The target is the RQC P-site tRNA stabilizing factor from Synergistota.

Target sequence: MRVDKFLKLARIVKRRTVAQEMAEAGAVRVSGRVAKPSTEVRAGDQLEVDFPSRFLRVKVLTADEGEIKRKAAAFEVLEDRKVSREEPW

Starting nanobody, numbered sequentially along the chain: QVQLQESGGGLVQAGGSLRLSCTTSGFTFIPYAMSWFRQAPGEEREFVGRIFVVFGETRYADSVKGRFTISRDNAKNTFYLQMNSLKTEDTAVYYCAARRGRGPYAYWGQGTQVTVSS

The predicted pose of the binder on its target:
Amino acid sequence: MRVDKFLKLARIVKRRTVAQEMAEAGAVRVSGRVAKPSTEVRAGDQLEVDFPSRFLRVKVLTADEGEIKRKAAAFEVLEDRKVSREEPW
Amino acid sequence: QVQLQESGGGLVQAGGSLRLSCTTSGFTFIPYAMSWFRQAPGEEREFVGRIFVVFGETRYADSVKGRFTISRDNAKNTFYLQMNSLKTEDTAVYYCAARRGRGPYAYWGQGTQVTVSS
Repeated sequence: MRVDKFLKLARIVKRRTVAQEMAEAGAVRVSGRVAKPSTEVRAGDQLEVDFPSRFLRVKVLTADEGEIKRKAAAFEVLEDRKVSREEPW
Repeated sequence: QVQLQESGGGLVQAGGSLRLSCTTSGFTFIPYAMSWFRQAPGEEREFVGRIFVVFGETRYADSVKGRFTISRDNAKNTFYLQMNSLKTEDTAVYYCAARRGRGPYAYWGQGTQVTVSS
């Protein structure tokens, strides 16, 4: 499944266009590599998502659309923390 | 190739206003953040403010909060710094800079001088 579709379908991001833009901005990693919107996600992959005030890291449990739509758990949260933007960068 | 160009700097009296522009070109990616920095002679570069491009969220240094506002015009590929209630301590060269993801600010303009007189 494309990572932009997964982020939207799993409700990590509300809009698919936002998920696409986040990936294009370098804010999404799939198994340690910066993702494109089209990067494939599979069960067992780790996703990292950089929101302005939040860092989220998850393990993908299923990338099957049917399972996700039937409310199967799509991911397991590995890390979910607030990020201070007071850094000098 | 990515280019950033600041404009709109100049001489202004204390209490006055200026609007700086950062015109962008050549991006093959969406910037994660666009930031304004400033540097006075003999001082270290100082963060002024940031916009997170995808979300439109802004952050400001305490020294400028309530006086400065960042905005953008997508049609013109331009980011703005509106500076109100200017003080002599705001005198500096102002730079716009961009970063991708969690990477460093790798893309910088050449700077524009702002001089605030009393």

All structures and changes in binding described here come from computation, not experiment.

Q: What happens when the binder takes arginine 59 to serine in CDR2, with glycine 101 to tryptophan and tyrosine 105 to serine in CDR3?

A: Predicted affinity falls sharply, so the starting design remains the parent. There, Arg59 hydrogen-bonds to target Ser53 and rests against target Arg85, Gly101 makes a backbone-to-backbone hydrogen bond with target Ala25, and Tyr105 grazes target Trp89. The variant cannot be placed reliably on the target. Tryptophan may be too bulky where the backbones meet, but any of the replacements could contribute.

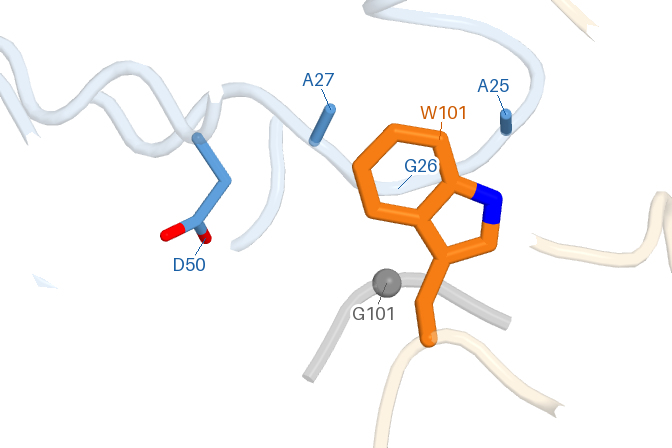
Glycine 101 to tryptophan near target Ala25 and Asp50, with the old side chain gray, the new one orange and target residues blue. Each close-up shows one of several predicted models, with close polar atoms joined by dashes; a bond that most other predictions lack is treated as absent in the text.

Q: What about isoleucine 30 to serine in CDR1, with arginine 102 to phenylalanine and proline 104 to glutamate in CDR3?

A: Computed binding goes up, and this variant becomes the parent. Arg102 forms salt bridges with target Glu48 and Asp50, but sits near the like charge of target Arg29. Phe102 gives up those bridges to cover a broader surface, target Gly26 through Arg29, Glu48 through Asp50, and Phe55, and adds a backbone hydrogen bond to Asp50. Glu104 pairs with target Arg29, where proline has no lasting contact. Ser30 keeps isoleucine's contacts with target Glu24 and Ala25 but loses Glu21. Wider packing and better charge matching around Arg29 plausibly explain the gain, though their shares cannot be separated.

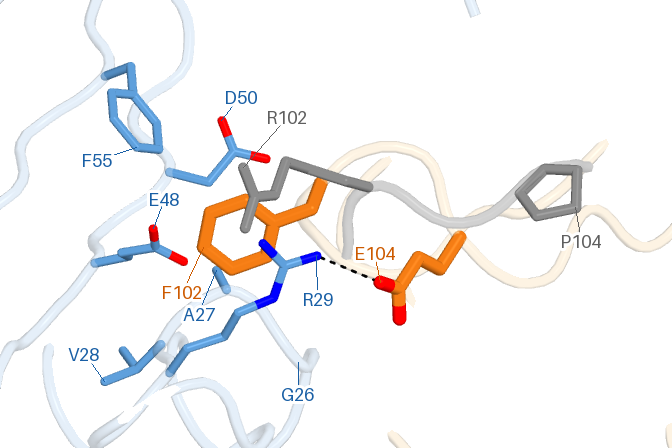
Arginine 102 to phenylalanine and proline 104 to glutamate, with target Arg29, Glu48, Asp50 and Phe55.

Q: How do arginine 99 to serine and glycine 103 to serine, both in CDR3, fare?

A: The pair is predicted to boost binding and is carried forward. Arg99 lies against target Trp89 and hydrogen-bonds to its backbone, whereas Ser99 has no consistent contact in this model. Ser103 skims target Asp50, as glycine does, and also Arg85. Elsewhere, binder Phe47 now meets target Glu86, binder Arg50 bonds to the backbone of target Arg85, and binder Phe52 leans on that same arginine, while binder Phe102 loses target Gly26. Together the replacements may let the target's tail settle differently against the nanobody.

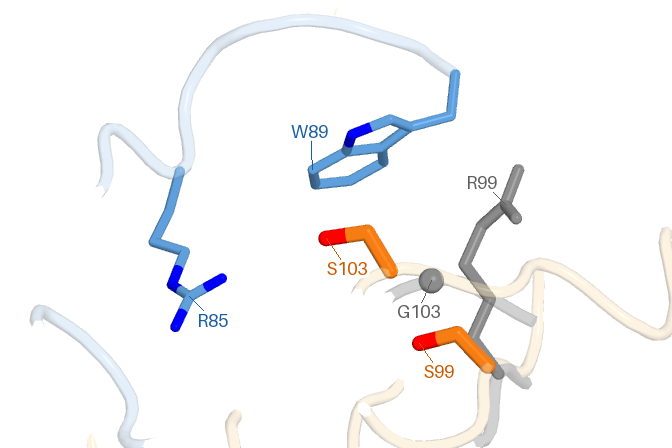
Arginine 99 to serine and glycine 103 to serine, with target Arg85 and Trp89.

Q: What follows from tyrosine 32 to proline in CDR1, with phenylalanine 102 to arginine and glutamate 104 to aspartate in CDR3?

A: Computed binding goes down steeply, and the parent stays. Its Tyr32 touches target Ala25, Ala27 and Asp50 and hydrogen-bonds to the Asp50 backbone. No dependable model of the variant's complex emerges, so explanations are inferred: proline cannot supply tyrosine's bond, arginine returns positive charge to the vicinity of target Arg29, and aspartate may be too short for Glu104's salt bridge.

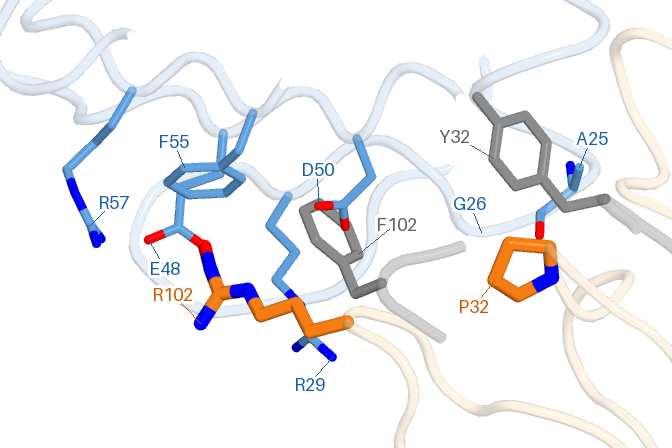
Phenylalanine 102 to arginine and tyrosine 32 to proline, with target Ala25, Arg29, Glu48 and Asp50.

Q: What does phenylalanine 52 to isoleucine do in CDR2?

A: Predicted affinity falls, so Phe52 is kept. The ring contacts target Pro52 and Arg85, while isoleucine reaches only the proline. A flat aromatic face can lie along an arginine side chain, which suggests that shape and reach matter here as well as hydrophobicity.

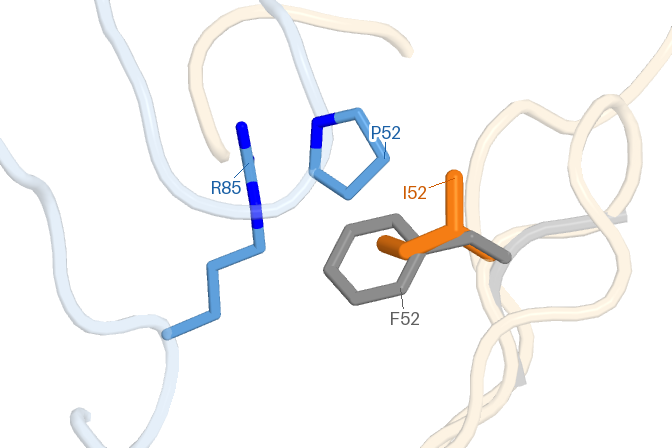
Phenylalanine 52 to isoleucine, with target Pro52 and Arg85.

Q: And proline 31 to isoleucine in CDR1?

A: Predicted affinity rises, and Ile31 joins the parent. Both residues only brush target Ala25, so the contacts do not explain the gain. Removing proline's backbone constraint might help the loop position neighbouring Tyr32.

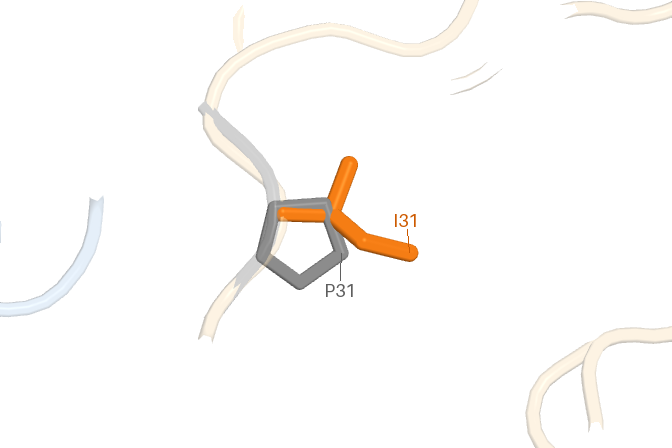
Proline 31 to isoleucine, with no target residue near enough to draw.

Q: What comes of tyrosine 32 to phenylalanine in CDR1, with the binder's phenylalanine 55 to valine in CDR2?

A: This combination is predicted to diminish binding greatly and is dropped. Phe32 still lies against target Ala25, Ala27 and Asp50, but lacks the hydroxyl and loses the hydrogen bond to the Asp50 backbone. Binder Phe55 fills a hydrophobic patch of target Val18, Met22, Phe51 and Pro52, whereas the smaller valine scarcely reaches Pro52. Either loss could be costly, and this variant does not distinguish them.

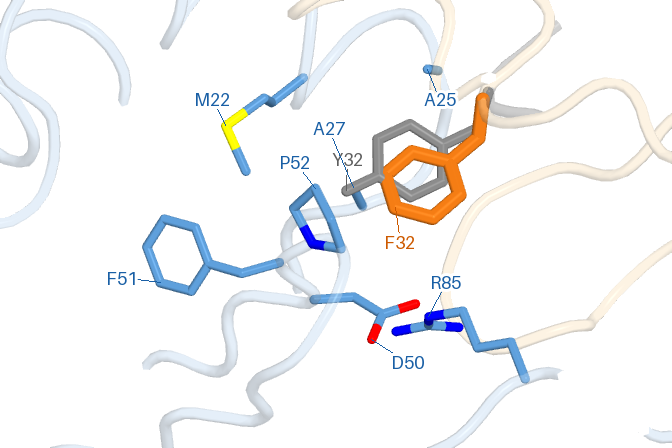
Tyrosine 32 to phenylalanine, with target Ala25, Ala27 and Asp50.

Q: How does CDR3 respond to phenylalanine 102 to tryptophan?

A: Computed binding goes far down, leaving the parent in place. Tryptophan retains target Arg29, Glu48, Asp50 and Phe55 and hydrogen-bonds to the backbone of target Gly26. However, it loses target Ala27, Val28 and Val49, along with the backbone bond to Asp50. The salt bridge from binder Glu104 to target Arg29 also disappears, as does the packing of binder Arg50 against target Arg85 and binder Phe55 against target Val18. The larger ring seems to fit poorly enough to disturb distant parts of the interface.

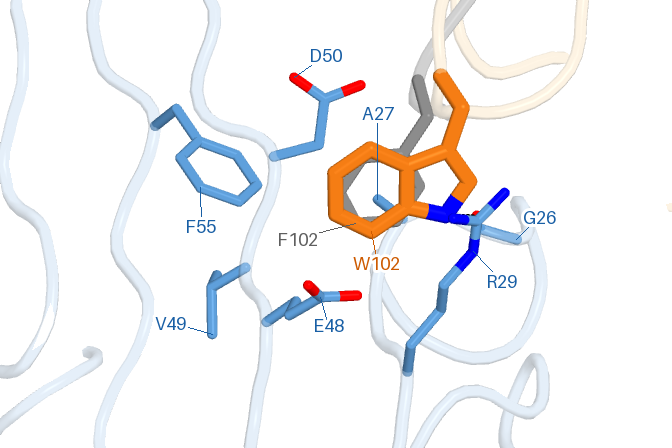
Phenylalanine 102 to tryptophan, with target Gly26, Arg29, Glu48, Asp50 and Phe55.

Q: What is the effect of valine 54 to isoleucine in CDR2?

A: Predicted affinity is essentially unchanged, and the parent keeps valine. Both side chains sit against target Glu21 and Met22, so the extra carbon appears to be tolerated without finding a new partner.

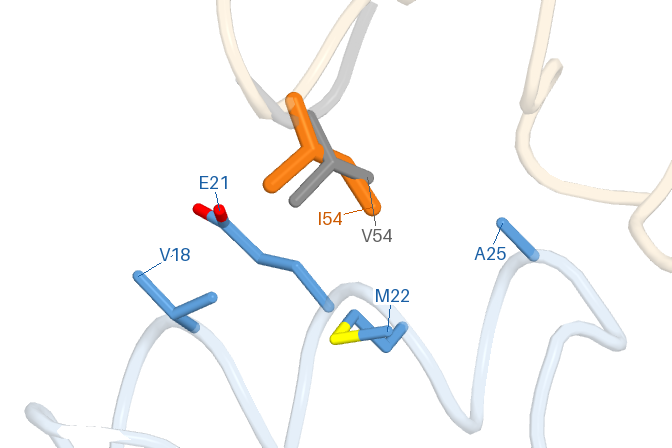
Valine 54 to isoleucine, with target Glu21 and Met22.

Q: What about tyrosine 32 to valine in CDR1?

A: There is a large fall in predicted affinity, and Tyr32 stays. The variant's position on the target is too uncertain to read contacts from. Valine probably cannot span target Ala25, Ala27 and Asp50, and it has no hydroxyl to offer the Asp50 backbone. This lone replacement shows that the position matters in the models, without separating ring from hydroxyl.

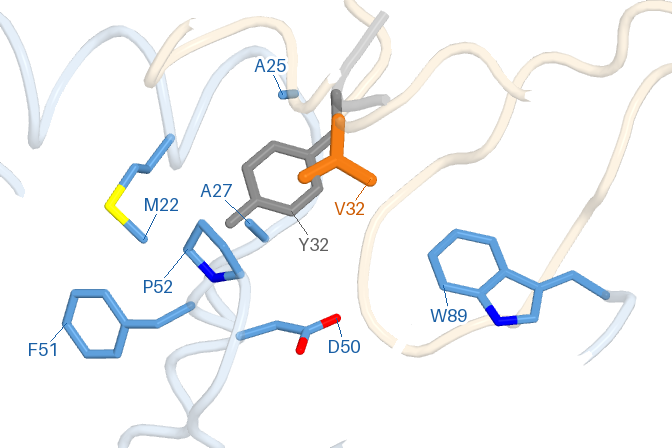
Tyrosine 32 to valine, with target Ala25, Ala27 and Asp50.

Q: What happens with phenylalanine 52 to methionine and valine 54 to histidine in CDR2, plus phenylalanine 102 to arginine in CDR3?

A: Together they are predicted to diminish binding severely, and none is kept. In the parent, Phe52 meets target Pro52 and Arg85, Val54 meets target Glu21 and Met22, and Phe102 covers the surface around target Arg29 and Asp50. The variant has no trustworthy bound arrangement. Losing both phenylalanine rings while putting a more polar residue beside Met22 may weaken several patches at once.

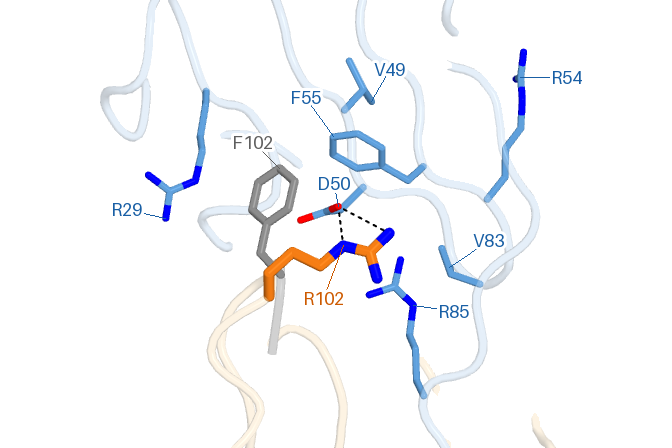
Phenylalanine 102 to arginine, with target Arg29, Val49, Asp50 and Phe55.

Q: How does methionine 34 to isoleucine in CDR1 fare?

A: Computed binding holds about level, so the parent is retained. Neither residue engages the target consistently. Binder Ser35 gains contact with target Trp89, and binder Arg100 gains a hydrogen bond to the backbone of target Glu24, but these additions bring no clear predicted benefit.

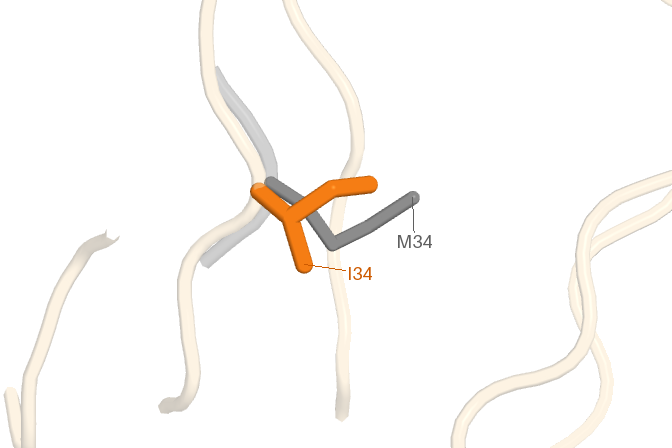
Methionine 34 to isoleucine, with no target residue close enough to show.

Q: What results from tyrosine 32 to leucine in CDR1, with serine 99 to arginine and phenylalanine 102 to leucine in CDR3?

A: Predicted affinity falls a long way, and the variant is discarded. Its binding geometry is unresolved. In the current parent, Ser99 nestles against target Trp89, where arginine might crowd the tail. The leucines preserve hydrophobic character but lack the flat faces that Tyr32 and Phe102 present around target Ala27 and Asp50, as well as tyrosine's hydroxyl. No single replacement can be blamed.

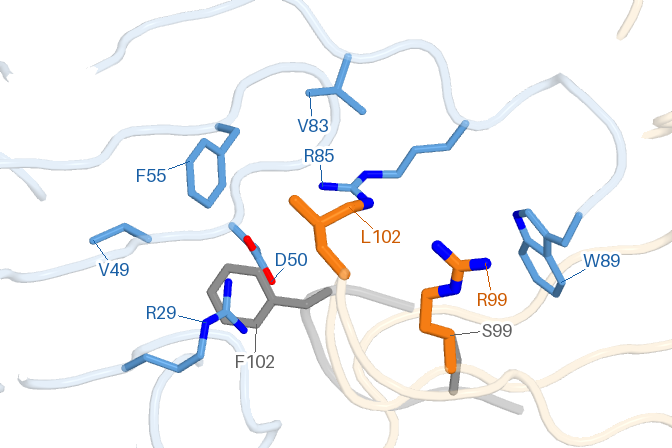
Phenylalanine 102 to leucine and serine 99 to arginine, with target Arg29, Asp50, Arg85 and Trp89.

Q: And valine 53 to isoleucine in CDR2?

A: Predicted affinity stays much the same, and Val53 remains. Neither side chain has a stable target partner, which fits the tolerance of a conservative replacement. The bond from binder Arg100 to the backbone of target Glu24 appears here too, again without evident advantage.

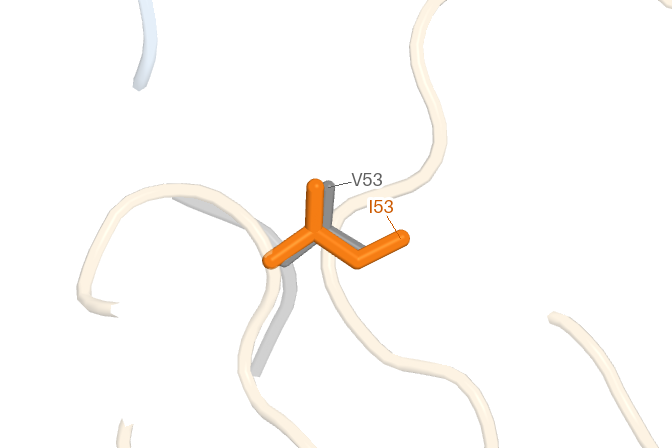
Valine 53 to isoleucine, with no target residue within drawing range.

Q: What do arginine 100 to tyrosine, phenylalanine 102 to arginine and serine 103 to glycine do together in CDR3?

A: Computed binding goes down, and the parent is unchanged. Tyr100 keeps arginine's contact with target Ala25 and adds Gly26 and Val34. Arg102 forms salt bridges with target Glu48 and Asp50, but gives up most of phenylalanine's packing and lies near positive target Arg29. Of serine's faint contacts with target Asp50, Arg85 and Trp89, Gly103 retains only the last. Binder Tyr32 also loses its packing against target Asp50, and binder Arg50 its packing against target Arg85. The new interactions apparently fail to offset the lost fit and the charge repulsion.

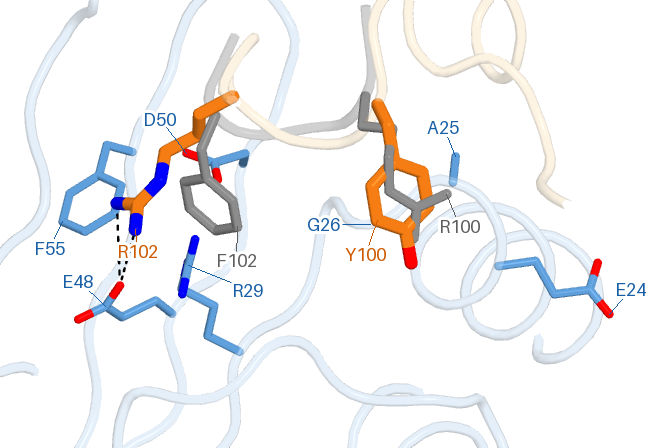
Phenylalanine 102 to arginine and arginine 100 to tyrosine, with target Ala25, Gly26, Arg29, Glu48 and Asp50.

Q: What is the effect of arginine 100 to glutamate in CDR3?

A: The charge reversal is predicted to diminish binding, so Arg100 stays. Arginine rests against target Ala25, which glutamate hardly reaches, and binder Trp108 shifts from target Trp89 to Pro88. Repulsion from nearby target Glu24 is a possible further cause.

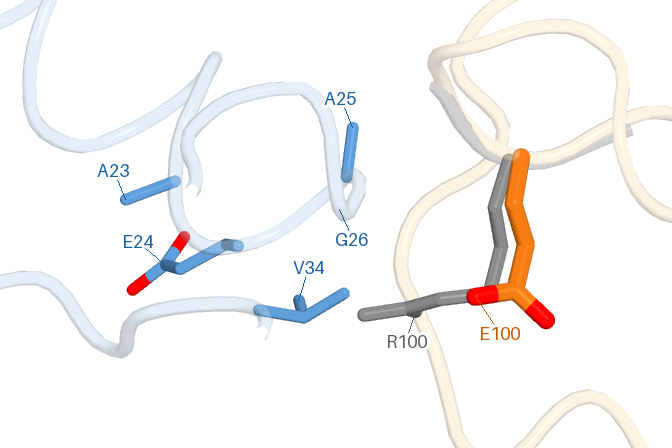
Arginine 100 to glutamate, with target Glu24, Ala25 and Gly26.

Q: Which design is best overall?

A: It is the parent carrying Ser30, Ile31, Ser99, Phe102, Ser103 and Glu104. Its predicted affinity is far above the starting design's, and its interface is modelled with confidence.

Final sequence: QVQLQESGGGLVQAGGSLRLSCTTSGFTFSIYAMSWFRQAPGEEREFVGRIFVVFGETRYADSVKGRFTISRDNAKNTFYLQMNSLKTEDTAVYYCAASRGFSEYAYWGQGTQVTVSS

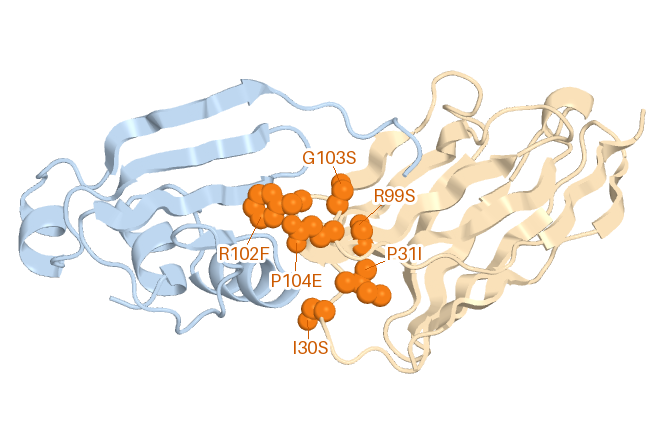
The whole final complex, with the target pale blue, the binder pale orange and side chains that differ from the start as orange spheres.

Q: What does this target want from a binder?

A: The predictions favor well-fitted aromatic side chains: Tyr32 against target Ala25 and Ala27 with a hydrogen bond to the Asp50 backbone, Phe102 across the strands bearing target Arg29 and Asp50, and Phe52 against target Pro52 and Arg85. On evidence from combined replacements only, they also favor binder Phe55 in the hydrophobic patch around target Met22, Gly101 beside target Ala25, Glu104 opposite target Arg29, and serines at 99 and 103 near the target's tail, which rests on binder framework residues Phe37, Phe47 and Trp108. Isoleucine is preferred to proline at 31, and is simply tolerated at 34, 53 and 54.

The predictions disfavor valine at binder position 32, isoleucine at 52, glutamate at 100 and tryptophan at 102. Every variant restoring Arg102 also does worse, though always alongside other replacements, suggesting that this patch prefers a snug, uncharged ring to salt bridges made beside a like charge.